# Reading a minibinder run against a cupin domain, one change at a time

The surface this binder covers is a patchwork of exposed β-strands on a cupin domain. Along one edge runs the stretch V20, P21, G22, K23, P24 and K25, which offers both backbone and side chains. Beside it lie F34, S36 and W50, then a polar corner formed by N60 and Y64. K38, R46 and the lysines make much of the surface positive, with D41 as an acidic exception. Nonpolar I115 and V117 sit close to R46 and Y64.

The target is the (S)-ureidoglycine aminohydrolase cupin domain-containing protein from Achromobacter; the sequence may be one domain of it. Cupins are built around a barrel of β-strands.

Target sequence: MPDNNARLIRFNGGPMVDPVPGKPKQPLTGDASFLSVKAFDHQKARAGVWESTAGTFQANNAGYIEFGYIVEGACRLVDPDGTVHALEVGDAFVMPEGYSGRWEVDQAVKKIYFISVTQ

The binder is an 80-residue helical minibinder with one short strand.

Starting design: SEEEEIEELREEALAVARYLLPEVRGTPLYEKARKARERAERAGSPEELRRIIRYLVELFLESPRNEVPDPVLEIKEKHQ

No laboratory has tested these proteins: the structures and the effects on binding are all computed, not measured.

In the starting model, the binder's E23 forms salt bridges with target K38 and R46. Its loop residues S63, R65 and N66 bond to K25 through their backbones, and N66 also reaches N60 and Y64. V68 pairs backbone to backbone with K23, and D70 does the same with P21 while its side chain forms a salt bridge with K23. Each round below changes the current lead, which is replaced only when a variant is predicted to bind better.

## L61I

Following L61I, binding to the target is predicted to be unaltered, and the current lead stays as it is. L61 lies in helix 3 of the binder, where it makes only slight contact with target K25. I61 does the same. The two side chains are equally nonpolar and nearly equal in size, which probably explains why so little happens.

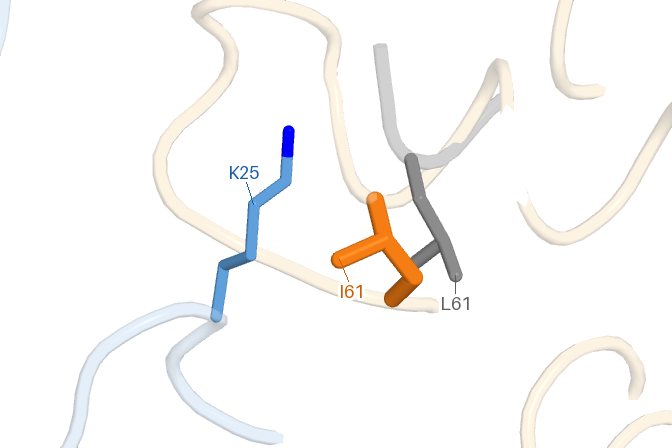
Close-up of L61I, with the old side chain in gray, the new one in orange and target residue K25 in blue. These views use one predicted model apiece and draw its polar contacts as dashes; the text follows the consensus of the predictions, so the two can differ.

## S63T

Here the target is bound by the S63T variant, which is predicted to associate as readily as the current lead; the lead keeps S63. This loop residue bonds to target K25 through its backbone, and T63 preserves that bond. Nearby, L61 gains a backbone bond to K25 as F60 loses one. Threonine adds only a methyl group and keeps the hydroxyl, so a mild effect is reasonable.

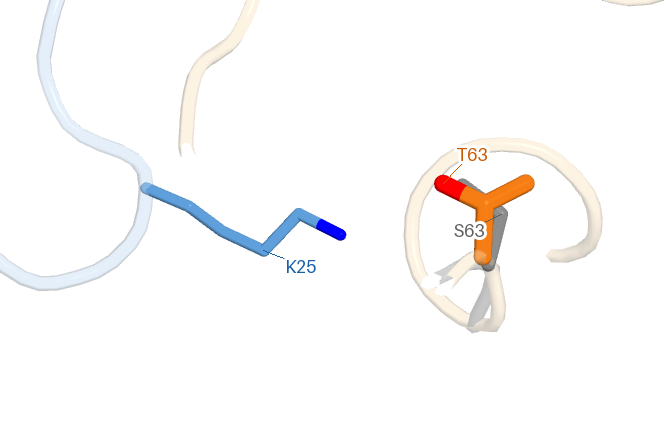
Close-up of S63T beside target residue K25.

## F60E

What is modeled in this case is F60E, and it appears to impair predicted binding to the target severely. The current lead keeps F60. This residue sits in helix 3 and hydrogen-bonds to target K25 through its backbone. With E60, the model no longer settles on a reliable placement. Trading a large aromatic side chain for a charged one is a drastic change in character, which may be the cause, though the K25 contact alone does not explain so large a loss.

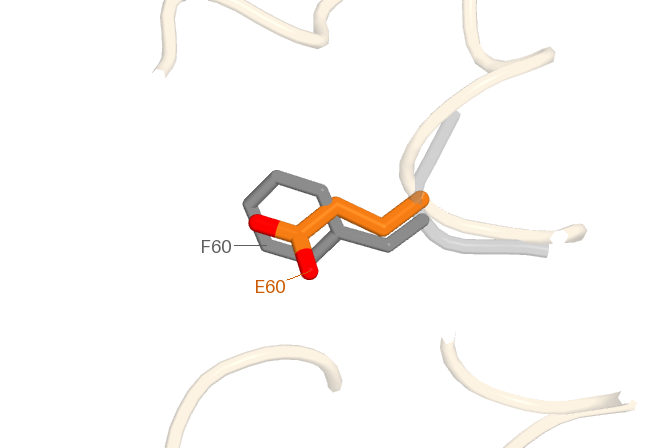
Close-up of F60E, with the variant laid onto the earlier design's pose and no target residue near enough to be drawn.

## D70S

Following D70S, binding to the target is predicted to be unaltered, so D70 remains in the current lead. At the start of helix 4, D70 pairs with the backbone of target P21, rests against that proline and forms a salt bridge with K23. S70 gives up the salt bridge, but its side chain gains a hydrogen bond to the backbone of P21. One polar contact may simply make up for the other.

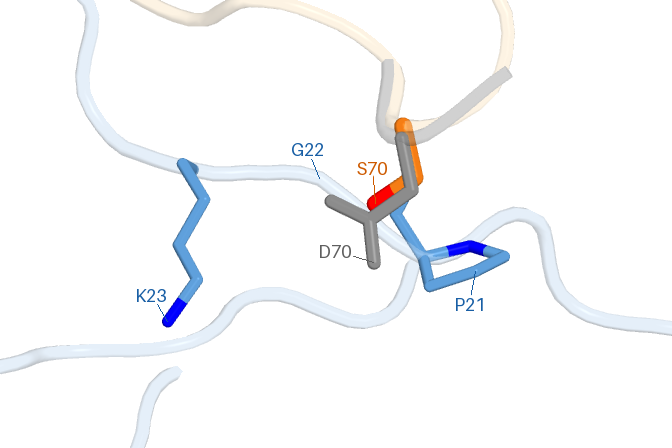
Close-up of D70S with target residues P21, G22 and K23.

## P64D + R65Q

Here the target is bound by the P64D + R65Q variant, which is predicted to associate as readily as the current lead, and neither change is kept. P64 and R65 are neighbors in the binder's loop. P64 lightly touches K25, N60, A62 and Y64 of the target; D64 instead leans on A62. R65 has a backbone bond to K25 that Q65 lacks, but L61 gains one to the same lysine. That replacement may balance the loss. Because the changes came together, opposing effects could also be hidden here.

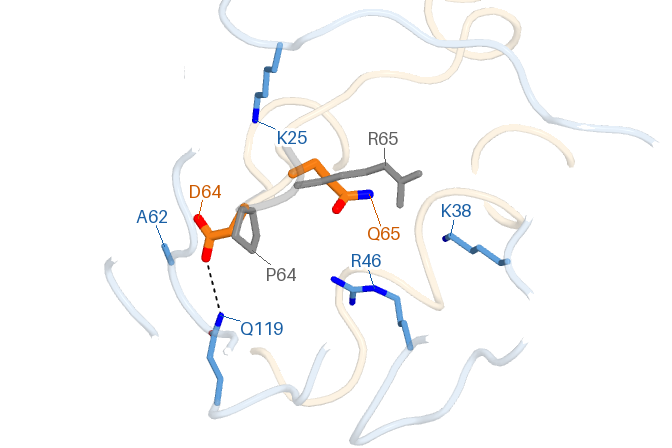
Close-up of P64D + R65Q with target residues K25, K38, R46, A62 and Q119.

## Y19F + R65K

What is modeled in this case is Y19F + R65K, and it appears to enhance predicted binding to the target. Both changes carry forward, so the current lead now has F19 and K65. In helix 1, Y19 only grazes target V20, whereas F19 sits firmly against it. In the loop, K65 keeps the backbone bond to K25 that R65 had. Losing a hydroxyl suits a nonpolar neighbor such as V20, so F19 is a plausible contributor, but the pair was never separated and neither change can claim the gain.

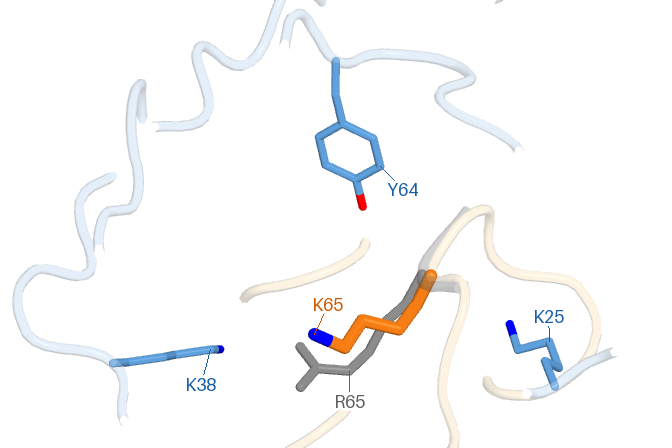
Close-up of the R65K change with target residues K25, K38 and Y64.

## K65S + L73D

Following K65S + L73D, binding to the target is predicted to be strongly reduced, and the current lead keeps K65 and L73. K65 holds its backbone bond to target K25, while L73, in helix 4, lies against K23. Neither S65 nor D73 has a dependable modeled position. D73 brings a negative charge near a lysine, yet any attraction does not rescue the variant. The loss of L73's nonpolar bulk may matter, but this round cannot say which change does the damage.

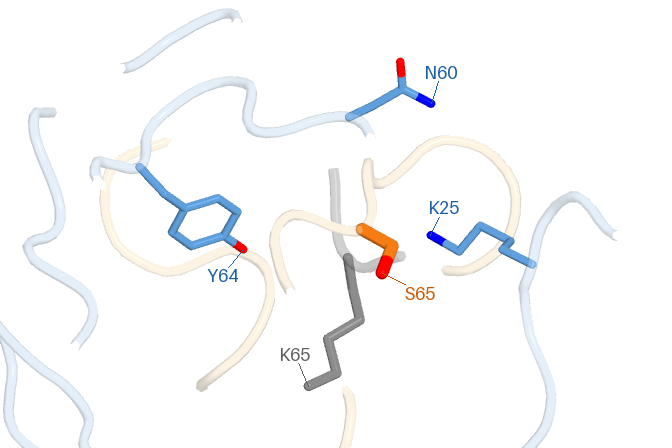
Close-up of the K65S change, with the variant laid onto the earlier design's pose and target residues K25, N60 and Y64 drawn.

## E67K

Here the target is bound by the E67K variant, which is predicted to associate less readily than the current lead; E67 stays. This residue belongs to the binder's short strand, where it lies over target F34 and hydrogen-bonds to W50. K67 has no trustworthy placement, so those contacts cannot be counted on. A likely reason is charge: the change swaps a negative side chain for a positive one on a surface that already contains K23 and K25.

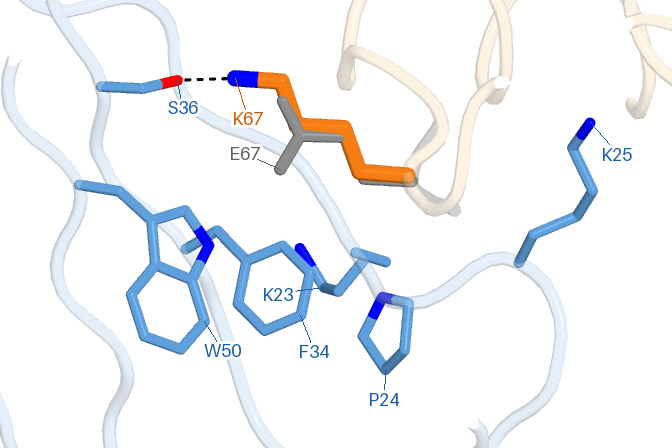
Close-up of E67K with target residues K23, P24, K25, F34, S36 and W50.

## V68N

What is modeled in this case is V68N, and it appears to impair predicted binding to the target severely. The current lead retains V68, the next residue along the strand. V68 pairs backbone to backbone with target K23 and rests its side chain against K25. For N68, the model gives no pose worth relying on. Asparagine is polar where valine is nonpolar, and that difference may upset both the strand and its contact with the lysine's carbon chain.

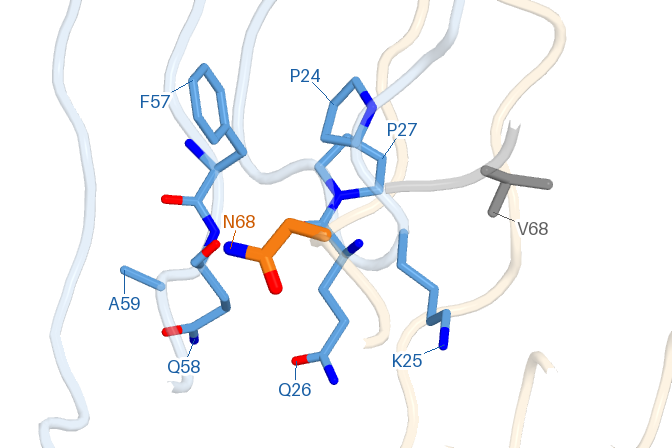
Close-up of V68N, with the variant laid onto the earlier design's pose and target residues P24, K25, Q26, P27, F57, Q58 and A59 drawn.

## P22Y

Following P22Y, binding to the target is predicted to be reduced, and P22 stays in the current lead. P22 lies in helix 1 and hydrogen-bonds to target R46 through its backbone. Y22 cannot be placed with confidence, so that bond is no longer secure. The new side chain is much larger than the compact proline, and lack of room is a reasonable guess at the cause.

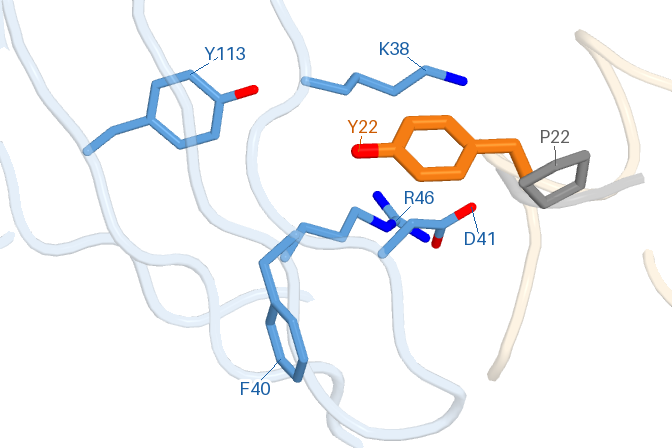
Close-up of P22Y with target residues K38, F40, D41, R46 and Y113.

## D70W

Here the target is bound by the D70W variant, which is predicted to associate far less readily than the current lead. D70 therefore stays, with its backbone pairing to target P21 and its salt bridge to K23. W70 finds no reliable position. Losing the salt bridge is unlikely to be the whole story, because D70S also lost it at no predicted cost. Tryptophan's size and nonpolar character are the likelier problem.

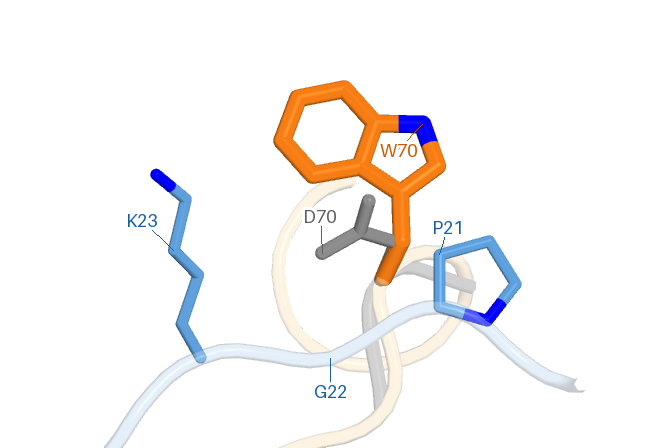
Close-up of D70W with target residues P21, G22 and K23.

## D70F

What is modeled in this case is D70F, and it appears to impair predicted binding to the target, so the current lead again keeps D70. Unlike W70, F70 has a clear pose: it retains the backbone pairing with target P21 and the contact with that proline, but not the salt bridge to K23. Elsewhere, the binder's R25 ends up near R46, positive beside positive. Since serine is tolerated here, a bulky nonpolar side chain again looks like the poor fit.

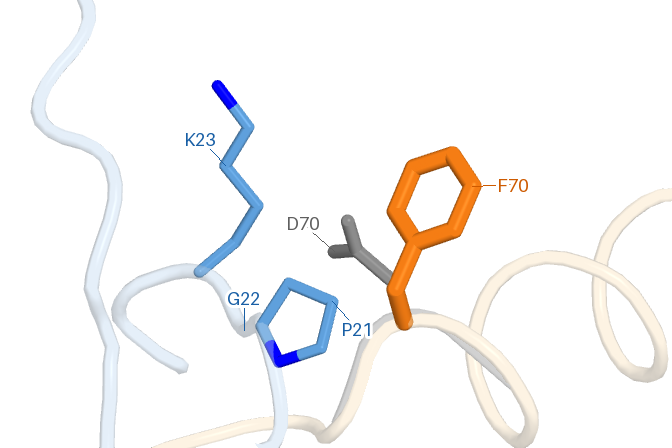
Close-up of D70F with target residues P21, G22 and K23.

## N66H

Following N66H, binding to the target is predicted to be reduced, and N66 remains. In the loop, N66 pairs backbone to backbone with target K25, while its side chain hydrogen-bonds to the backbone of N60 and lies against that residue. H66 preserves the pairing with K25 but loses both contacts with N60. The larger ring probably cannot take asparagine's place in this polar corner.

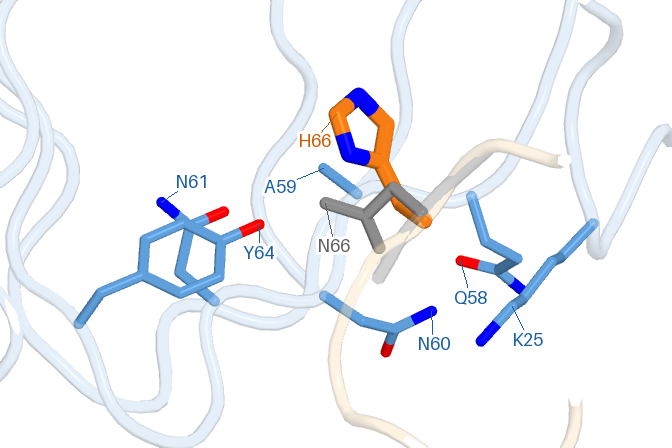
Close-up of N66H with target residues K25, Q58, A59, N60, N61 and Y64.

## K65F

Here the target is bound by the K65F variant, which is predicted to associate more readily than the current lead, and F65 carries forward. The backbone bond to target K25 survives the change. What is new is the side chain's reach: F65 lies against R46, Y64, I115 and V117, none of which K65 engages. The binder's R25 also gains a backbone bond to R46, while E23 loses its salt bridge with that arginine. An aromatic ring suits this largely nonpolar and aromatic group, which probably outweighs the lost salt bridge.

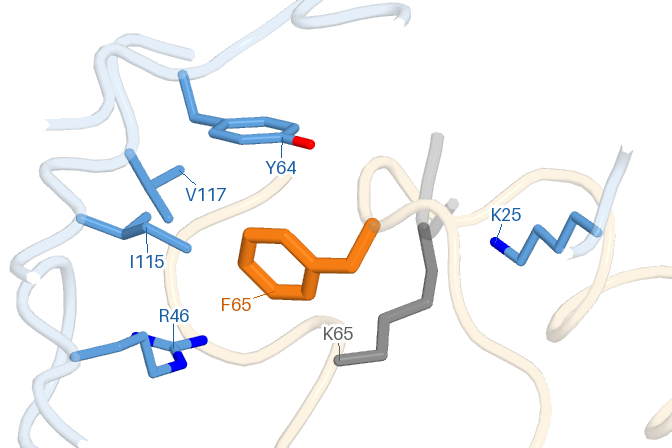
Close-up of K65F with target residues K25, R46, Y64, I115 and V117.

## P71V

What is modeled in this case is P71V, and it appears to enhance predicted binding to the target. V71 joins the current lead. P71, in helix 4, makes only a passing contact with target P21, and V71 has no steady contact at all. The visible gains are next door: P69 now rests on V20, and D70 on G22. The change may help indirectly through these neighbors, but contacts at position 71 itself do not explain the improvement.

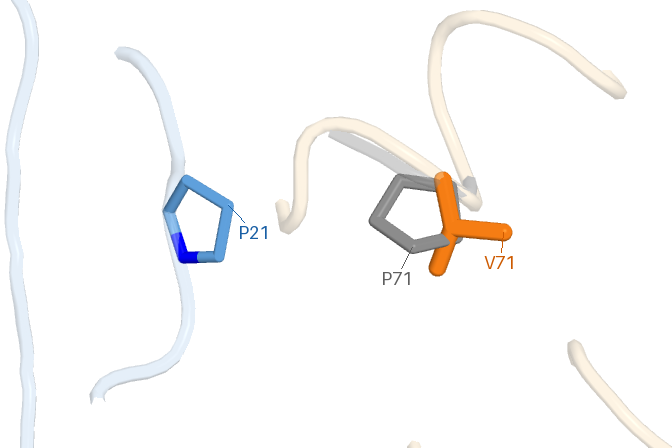
Close-up of P71V with target residue P21.

## E67A

Following E67A, binding to the target is predicted to be unaltered, and the current lead keeps E67. In this lead, E67 lies over target F34 and hydrogen-bonds to S36. A67 gives up the hydrogen bond but stays against F34. The small, uncharged side chain is tolerated where lysine was not, which suggests that avoiding positive charge matters more here than having the glutamate.

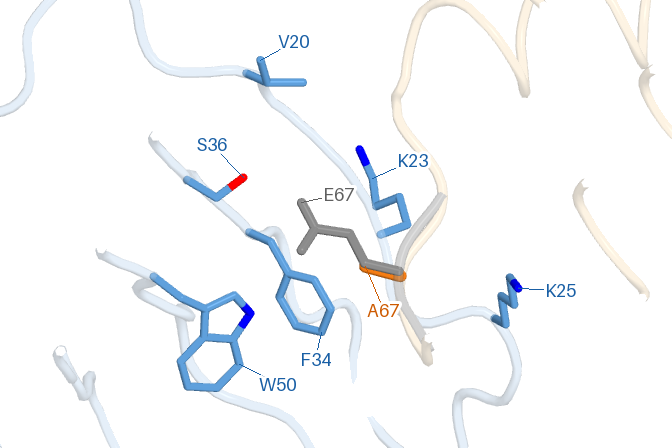
Close-up of E67A with target residues V20, K23, K25, F34, S36 and W50.

## V24N

Here the target is bound by the V24N variant, which is predicted to associate less readily than the current lead, so V24 stays. In helix 1, both V24 and N24 only brush target R46. The larger differences lie elsewhere: R25 trades its backbone bond to R46 for a close approach of like charges, P64 moves from Y64 to A62, and P69 leaves V20. Putting a polar side chain in place of a nonpolar one may disturb this region, though the direct contact does not show how.

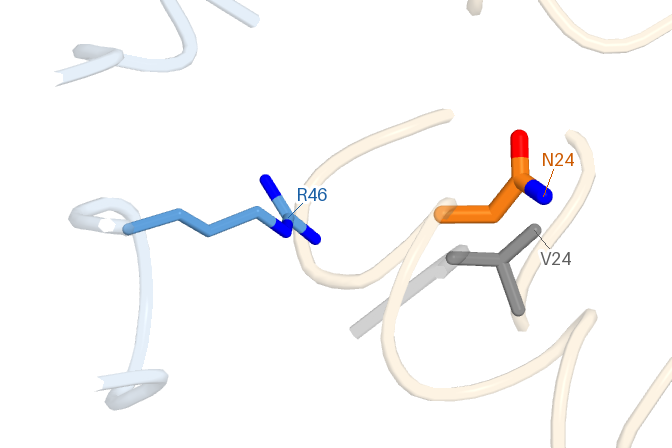
Close-up of V24N with target residue R46.

## P69S

What is modeled in this case is P69S, and it appears to impair predicted binding to the target severely. P69 remains in the current lead. At the end of the binder's strand, P69 rests against target V20. S69 only skims V20, P21 and G22, and the neighboring D70 loses its contact with G22. Serine is smaller and more polar, so it probably makes a weaker partner for the valine.

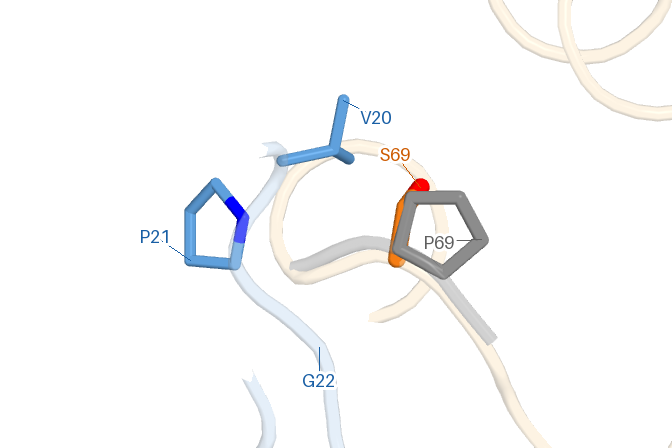
Close-up of P69S with target residues V20, P21 and G22.

## T27K

Following T27K, binding to the target is predicted to be enhanced, and K27 enters the current lead. Position 27 is in a loop, where both threonine and lysine make only light contact with target V117 and Q119. Around it, E23 regains its salt bridge with R46, and R25's side chain bonds to the backbone of D41. In exchange, F19 moves off V20, and P22 and R25 lose their backbone bonds to R46. The contacts are mixed, and those at 27 do not account for the gain.

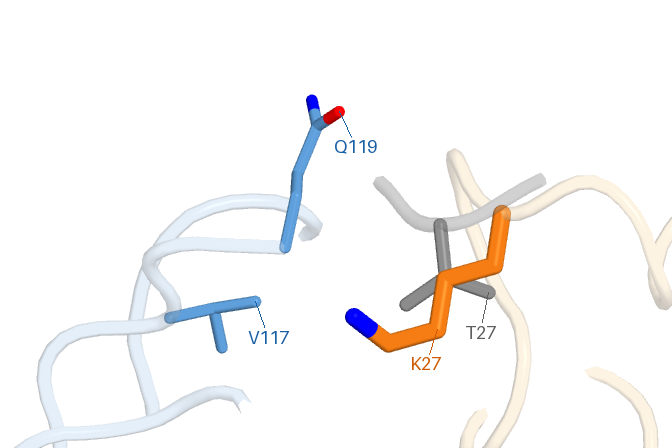
Close-up of T27K with target residues V117 and Q119.

## The final design

The run ends with this lead as its overall best. It differs from the start by Y19F, T27K, R65F and P71V, and is predicted to bind far better.

Final design: SEEEEIEELREEALAVARFLLPEVRGKPLYEKARKARERAERAGSPEELRRIIRYLVELFLESPFNEVPDVVLEIKEKHQ

In its model, E23 bridges to target K38 and R46, while R25 pairs with D41. F65 covers R46, Y64 and I115. N66 holds K25, N60 and Y64, and the segment from E67 to D70 follows the target's edge from F34 to P21.

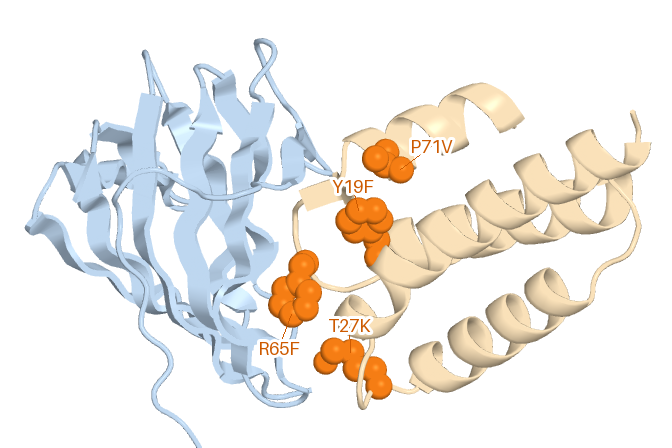
The whole final complex, with the target in pale blue, the binder in pale orange and the side chains that differ from the start as orange spheres.

## What this target wants from a binder

The predictions favor a binder that lines up with the target's K23–K25 edge and keeps its backbone bonds there. V68 should stay nonpolar, since asparagine is predicted to cost a great deal. P69 also merits keeping, because serine gives up its hold on V20.

Position 65 favors an aromatic side chain that can cover R46, Y64 and I115. Lysine is acceptable but predicted to be weaker than phenylalanine; glutamine and serine were tried only alongside other changes, so their own effects remain open. At 66, asparagine suits the polar corner around N60 better than histidine does.

At 70, the predictions favor a small polar residue, either aspartate or serine, over phenylalanine or tryptophan. At 67, glutamate and alanine serve about equally well, while lysine is best avoided on this positive surface. F60 should not become glutamate, and P22 and V24 are better left alone than changed to tyrosine and asparagine. Conservative swaps at 61 and 63 make little difference.

Other lessons are less certain. F19 arrived with K65, so its share of that gain is unknown, as is the share of L73D in the loss it had with K65S. K27 and V71 are each predicted to help, but without direct contacts that explain why.